# Nanobody mutants modelled against an antibiotic biosynthesis monooxygenase

The target is an antibiotic biosynthesis monooxygenase from Rhodanobacteraceae.

Target sequence: MATALSVSPALSVFRIDRFTVPEKALGRFVAQLRQTQQALDLLPGCLQNLVLTQPAVEGAYGVMTVVEWADEDAFVEARAVMRRTYDEVSFDPMAFMTELGVTADMGTYHRLIGM

Starting nanobody, numbered sequentially along the chain: QVQLQESGGGLVQPGGSLRLSCAASGTTSLRYLTGWYRQAPGKERELVASILRSGYTKYAESVEGRFTISRDNVKNTLYLQMNSLKPEDTAMYYCRDFISNSWGQGTQVTVSS

In silico complex, binder last:
């Protein structure tokens, strides 16, 4: 038996964010997103980290991030770590998105059991 | 502003060991998430190891079991202990503060028989 299979069965927590990004803001948005997603990939319990894009429609790009956390504790801790790190550099992600005209639909999901 | 300075690189035979250091200076200490990258000639920089202020570590598969990352939060210094060195570990090694996206100037490690 692989040692990784000895942990208790816990349901993954998926954080899925969908952004609508004006074309003029894409460069700045993606640069910041890359830094954020690289940091998340290194935190405890990050099992999957995807950044997905859609072709531009009427001057705006769709960007979606999908991050899988091993359990609720990993997800909560990751949020706390990122908040602390943003505070240390005085970065306000909501103000940043507002400045760029980026809108977001952010959500937390779990697997649908019994499918 | 965080300024990072690597040291401890050098020429070593296969199977040897080196200990790299990265000192943080300026007005702030080492941030929460730091790590080591390396870049061999003609290749992209790759993550070697990362460490949170809490002590949680993560390693590239190619170095796991041979390299150990650590940090001294009092001295604001990041370390990389490299054991059982192989020729493929030859690279310029950089420390990184992920939050400020700050990099050091690098220290060369050359593993040659």
């Amino acid at each position: 038996m692989a040692t990784a299979l000895s942990v208790s069965p816990a349901l993954s927590v998926f954080r899925i964010d969908r952004f609508t990004v004006p074309e003029k803001a894409l460069g700045r948005f993606v640069a910041q997103l890359r830094q954020t997603q690289q940091a998340l990939d290194l935190l405890p319990g990050c099992l999957q980290n995807l950044v997905l894009t859609q072709p531009a429609v009427e001057g705006a790009y769709g960007v979606m991030t999908v991050v899988e956390w091993a359990d609720e504790d990993a997800f909560v801790e990751a949020r706390a770590v990122m908040r602390r790190t943003y505070d240390e550099v005085s970065f306000d992600p909501m103000a940043f998105m507002t400045e760029l005209g980026v809108t977001a639909d952010m959500g937390t999901y779990h697997r649908l059991i019994g499918m | 502003q965080v300024q990072l300075q690597e040291s401890g690189g050098g020429l070593v035979q296969p199977g040897g060991s080196l200990r790299l250091s990265c000192a943080a200076s300026g007005t702030t200490s080492l941030r929460y998430l730091t790590g080591w990258y390396r870049q061999a000639p003609g290749k992209e920089r790759e993550l070697v190891a990362s460490i949170l202020r809490s002590g949680y570590t993560k390693y590239a598969e190619s170095v796991e079991g041979r390299f150990t990352i650590s940090r001294d939060n009092v001295k604001n210094t990041l370390y990389l202990q490299m054991n059982s060195l192989k020729p493929e570990d030859t690279a310029m090694y950089y420390c990184r503060d992920f939050i400020s996206n700050s990099w050091g100037q690098g220290t060369q490690v050359t593993v040659s028989s």

All structures and effects described here are computed, and none rests on a binding measurement.

## 1. Mutant F98Y

The predicted interface of F98Y is likely worse than that of the template, the best design so far (here, the starting nanobody). Binder Phe98, in CDR3, packs against target Leu42, whereas the mutant cannot be placed reliably. The added hydroxyl may be costly to bury against an aliphatic side chain.

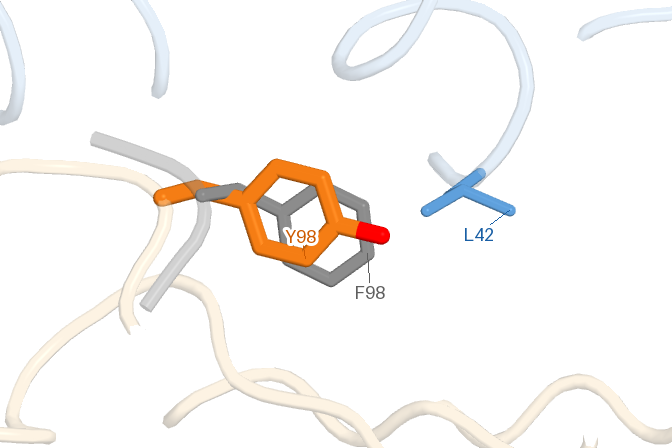
F98Y beside target Leu42, with the old side chain in gray, the new one in orange and target residues in blue. Here and below, any dashes link polar atoms that lie close in one sampled model; only those that persist from model to model count as bonds in the text.

## 2. Mutant R31K

For the binder carrying R31K, predicted association is disfavored relative to the template. Arg31 in CDR1 lies against target Glu88; with lysine, the binding mode becomes uncertain. The charge is conserved, so the reach or flat guanidinium group of arginine may matter in this pose.

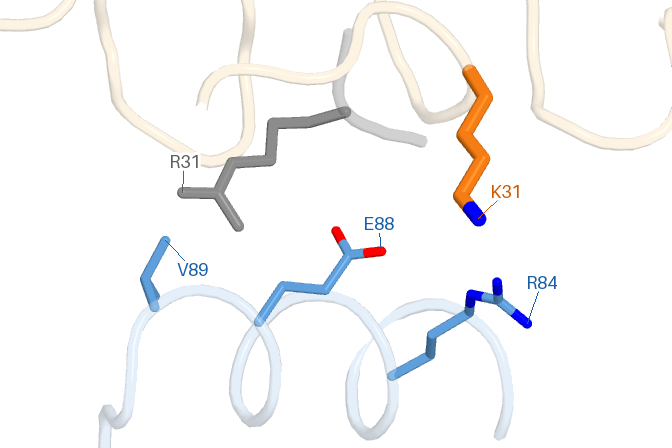
R31K with target Arg84, Glu88 and Val89.

## 3. Mutant L33S

The L33S mutant is predicted to bind more weakly than the template. Leu33 in CDR1 rests on target Ala39 and Leu42, and its replacement leaves no dependable pose. Serine is probably too small and polar to cover this hydrophobic patch.

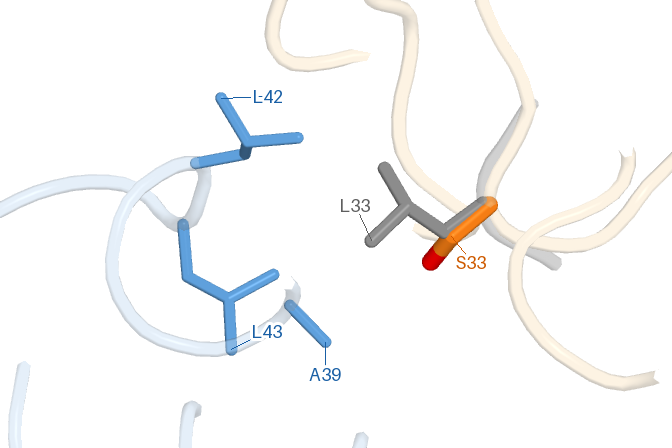
L33S with target Ala39, Leu42 and Leu43.

## 4. Mutant R53K

When R53K is introduced into the template, predicted binding improves. Arg53 in CDR2 sits close to target Arg84, pairing two positive charges, while Lys53 makes no persistent target contact. Lysine is also positive, so the benefit plausibly comes from a shorter side chain keeping its charge away from Arg84. R53K is carried forward.

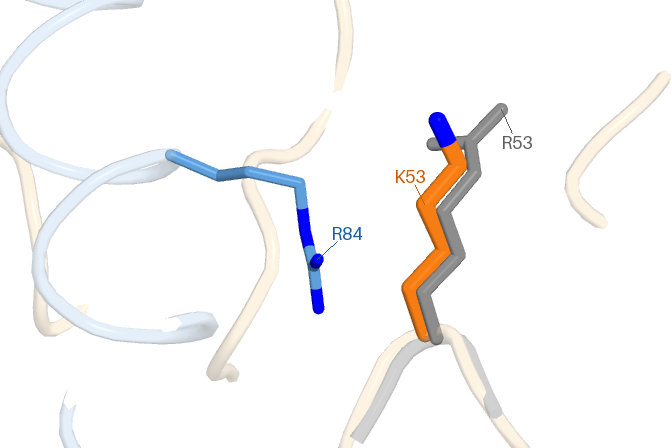
R53K with target Arg84.

## 5. Mutant L33F/T34S

With L33F and T34S, both in CDR1, the predicted interface is likely better than the template's. Leu33 contacted target Ala39 and Leu42, whereas Phe33 spreads over Leu42, Leu43, Pro44 and Val81. Neither threonine nor serine at binder position 34 touches the target consistently.

The pose also shifts. Binder Ser50 trades packing on Leu42 for a hydrogen bond to its backbone, Leu52 gains packing on target Glu77, and the Lys53 backbone hydrogen-bonds to that glutamate. Binder Tyr56 loses contact with Pro44, and Lys58 with Leu42. A broad aromatic ring plausibly suits this nonpolar surface, but neither mutation is tested alone, so the gain belongs to the pair. Both enter the template.

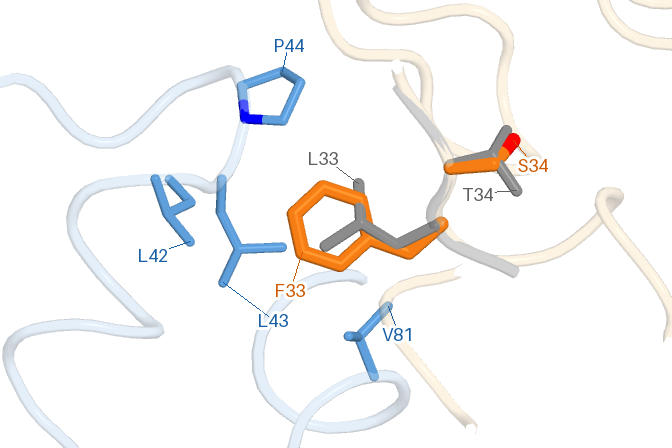
L33F and T34S with target Leu42, Leu43, Pro44 and Val81.

## 6. Mutant S54G

For the binder carrying S54G, predicted association is strongly disfavored relative to the template. Ser54 in CDR2 hydrogen-bonds to the helical target residue Glu77 through both backbone and side chain. The mutant has no well-defined placement, perhaps because glycine removes the hydroxyl and loosens the loop that presents the backbone.

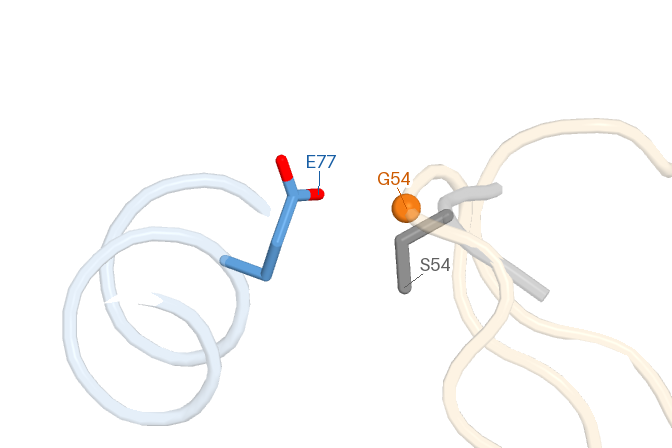
S54G with target Glu77.

## 7. Mutant S100Y

Binding of the S100Y mutant is predicted to be much weaker than that of the template. Ser100 in CDR3 only grazes target Glu88, yet tyrosine leaves the complex without a reliable arrangement. So slight a contact does not explain the loss, although a large ring could crowd the interface edge.

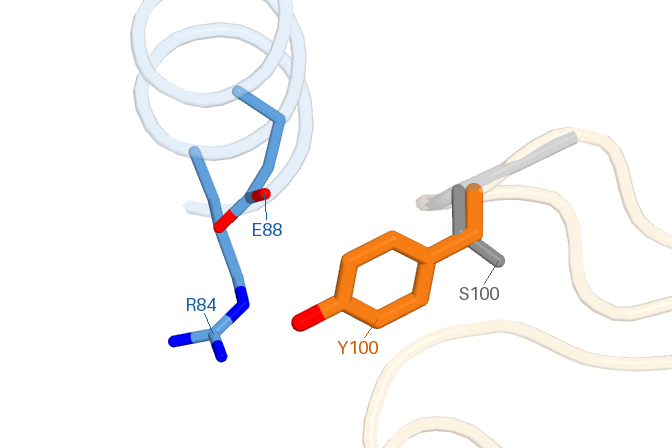
S100Y with target Arg84 and Glu88.

## 8. Mutant I99P

When I99P is introduced, predicted binding declines sharply. Ile99 in CDR3 packs against target Arg84, whose long aliphatic stem offers a nonpolar surface. The proline mutant yields no trustworthy pose; its ring reaches less far and constrains the backbone, which may distort the loop.

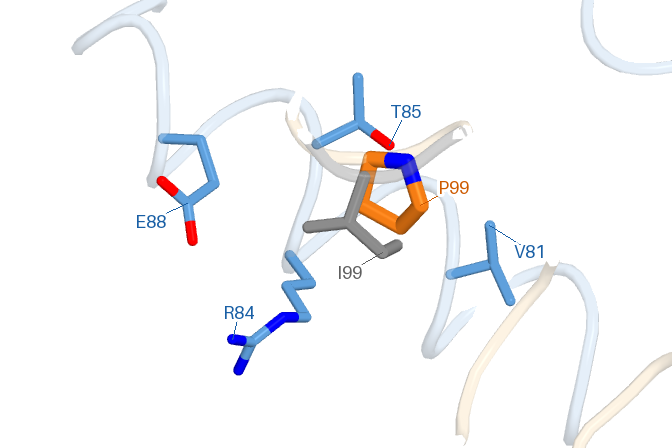
I99P with target Val81, Arg84, Thr85 and Glu88.

## 9. Mutant L52R

The predicted interface of L52R is likely far worse than the template's. Leu52 in CDR2 packs between target Pro44 and Glu77. Arginine might in principle pair with the glutamate, but no dependable pose emerges, suggesting that the site needs compact nonpolar packing more than a complementary charge.

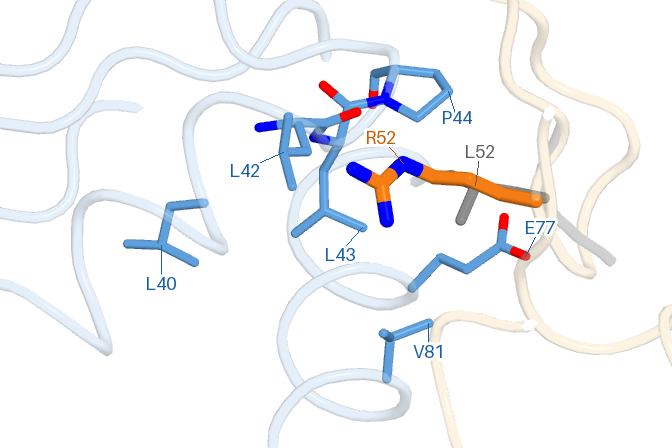
L52R with target Leu42, Leu43, Pro44, Glu77 and Val81.

## 10. Mutant K58Y

For the binder carrying K58Y, computed association is heavily disfavored against the template. Lys58 in CDR2 hydrogen-bonds to the backbone of target Asp41 and lies along Pro44. With tyrosine the docking is uncertain, possibly because a rigid ring cannot follow the path that brings the lysine amine to the backbone carbonyl.

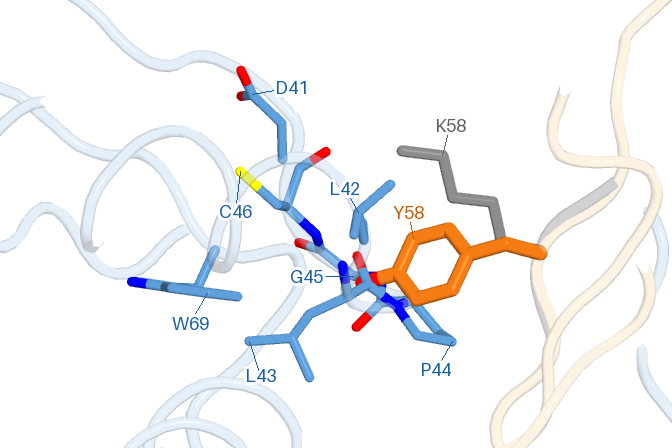
K58Y with target Asp41, Leu42, Leu43 and Pro44.

## 11. Mutant I99D

The I99D mutant is expected to bind far more weakly than the template. Aspartate replaces the isoleucine that packs on target Arg84, and no firm placement results despite their opposite charges. The position seems to depend on nonpolar contact, and a carboxylate could also be repelled by target Glu88 nearby.

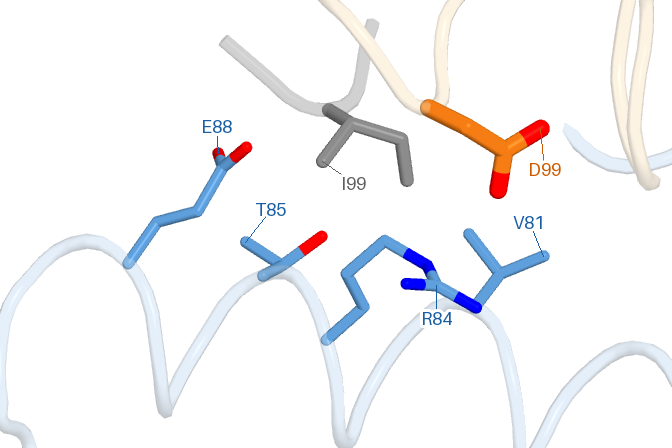
I99D with target Val81, Arg84, Thr85 and Glu88.

## 12. Mutant Y32W/Y56F

When Y32W and Y56F are introduced together, modelled binding falls steeply. Tyr32 in CDR1 both packs on and hydrogen-bonds to target Arg84. Tyr56 in CDR2 hydrogen-bonds to target Asp71 and packs on Asp73 and Ala74. The double mutant has no reliable pose. Each mutation keeps an aromatic ring but removes a hydroxyl, and tryptophan adds bulk, so either or both could be responsible.

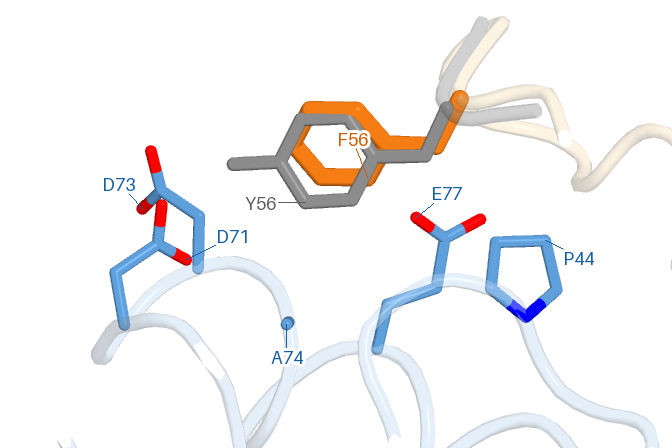
Y56F with target Pro44, Asp71, Asp73, Ala74 and Glu77.

## 13. Mutant I99L/S100R

With I99L and S100R in CDR3, the predicted interface is likely much poorer than the template's. Ile99 rests on target Arg84 and Ser100 brushes Glu88, but the mutant cannot be positioned with confidence. Leucine preserves hydrophobicity while changing the branching, and arginine adds bulk and positive charge near Arg84. Their effects cannot be separated.

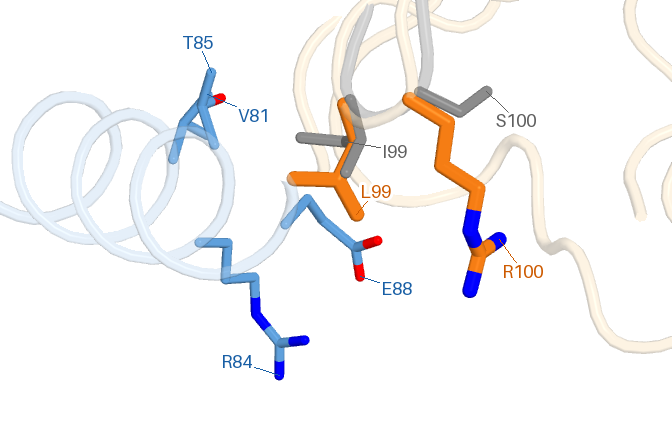
I99L and S100R with target Val81, Arg84, Thr85 and Glu88.

## 14. Mutant F33G

For the binder carrying F33G, predicted association is much less favorable than for the template. Glycine removes the ring that covers target Leu42, Leu43, Pro44 and Val81, and the binding mode is no longer well defined. Together with L33S, this points to a need for a large hydrophobic side chain.

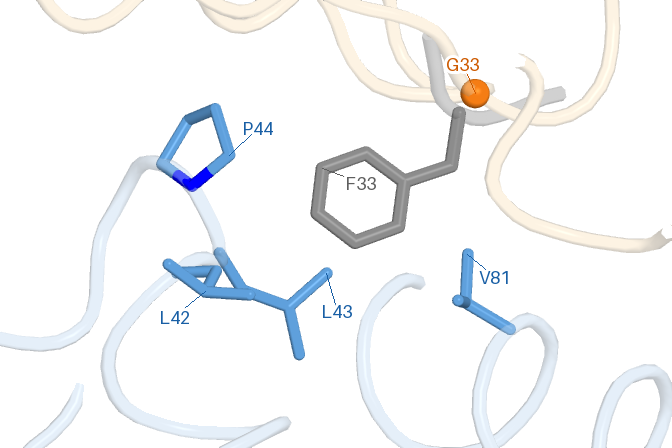
F33G with target Leu42, Leu43, Pro44 and Val81.

## 15. Mutant K58M

Binding of the K58M mutant is computed to be far weaker than that of the template. Methionine could mimic the lysine stem on target Pro44, but it cannot donate the hydrogen bond to the Asp41 backbone, and the pose becomes unreliable. Since tyrosine also fares poorly, the charged amine is probably the important feature.

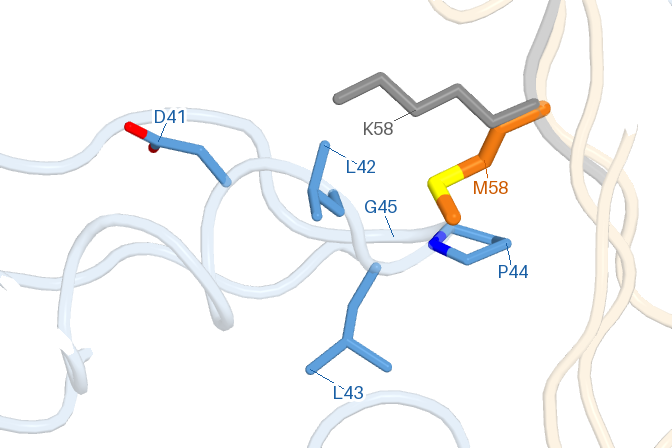
K58M with target Asp41, Leu42, Leu43 and Pro44.

## 16. Mutant Y32D/L52Y

When Y32D and L52Y are introduced, predicted binding declines severely, and no credible pose remains. Aspartate at binder position 32 offers target Arg84 an opposite charge but gives up the ring that packs against it. Tyrosine at position 52 may be too bulky for the space leucine fills between target Pro44 and Glu77. The loss cannot be assigned to either mutation alone.

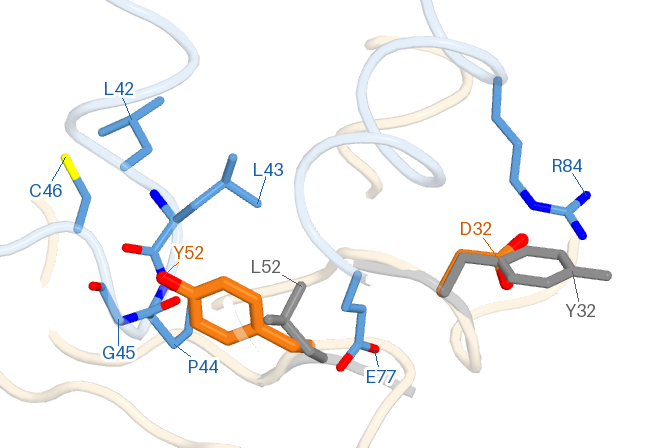
Y32D and L52Y with target Leu43, Pro44, Glu77 and Arg84.

## 17. Mutant L52M

The predicted interface of L52M is likely worse than the template's. Met52 keeps leucine's packing on target Pro44 and Glu77 and adds Leu43, while binder Tyr56 gains contact with Pro44. These contacts do not account for the decline. With the arginine and tyrosine results, it suggests that the compact, branched shape of leucine fits better than longer side chains.

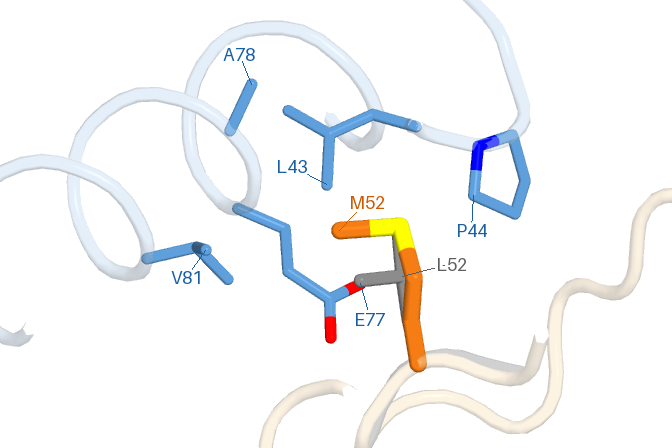
L52M with target Leu43, Pro44, Glu77, Ala78 and Val81.

## 18. Mutant L30F

For the binder carrying L30F, predicted association is favored over the template. Neither leucine nor phenylalanine at this CDR1 position makes a lasting target contact, but binder Ile99 gains packing on target Val81. The effect is presumably indirect, perhaps an adjustment of the neighboring loops. L30F is retained.

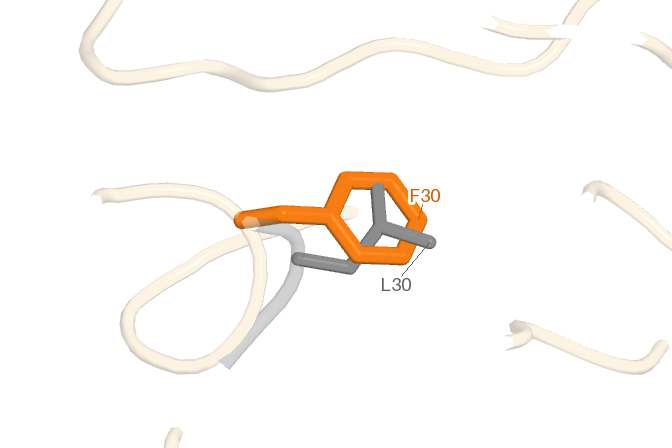
L30F, with no target residue close enough to be drawn.

## Final design and predicted preferences of the target

The best design combines L30F, L33F, T34S and R53K. Its interface is modelled with confidence, and it is predicted to bind far better than the starting nanobody.

Final sequence: QVQLQESGGGLVQPGGSLRLSCAASGTTSFRYFSGWYRQAPGKERELVASILKSGYTKYAESVEGRFTISRDNVKNTLYLQMNSLKPEDTAMYYCRDFISNSWGQGTQVTVSS

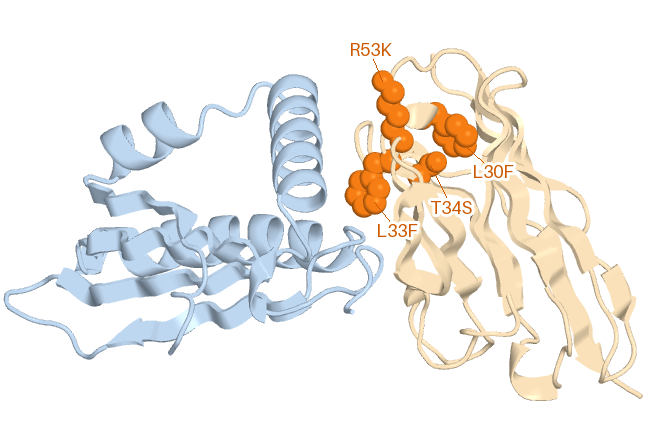
The final complex, with the target in pale blue, the binder in pale orange and side chains that differ from the start as orange spheres.

The predictions favor a hydrophobic core over target Leu42, the Leu43–Pro44 loop and helical Val81. On the binder, this means a large nonpolar side chain at position 33, best represented by phenylalanine, together with Phe98 on Leu42, compact Leu52 between Pro44 and Glu77, and Ile99 against Val81 and Arg84.

Around this core, the models favor well-placed hydrogen bonds. Binder Lys58 and Ser50 engage the target backbone at Asp41 and Leu42, while Ser54 and the Lys53 backbone engage Glu77. Binder Tyr32 and Tyr56 combine packing with bonds to target Arg84 and Asp71, respectively, although neither is mutated alone. Outside the contact surface, phenylalanine is preferred to leucine at binder position 30.

The predictions argue against small residues at binder position 33, glycine at 54, longer side chains at 52, proline at 99, tyrosine at 100 and loss of the amine at 58. In the starting pose, they also disfavor tyrosine at 98, lysine at 31 and arginine at 53, close to target Arg84. Finally, they give no support to trading a packing residue for a charged one simply because an opposite charge lies nearby on the target.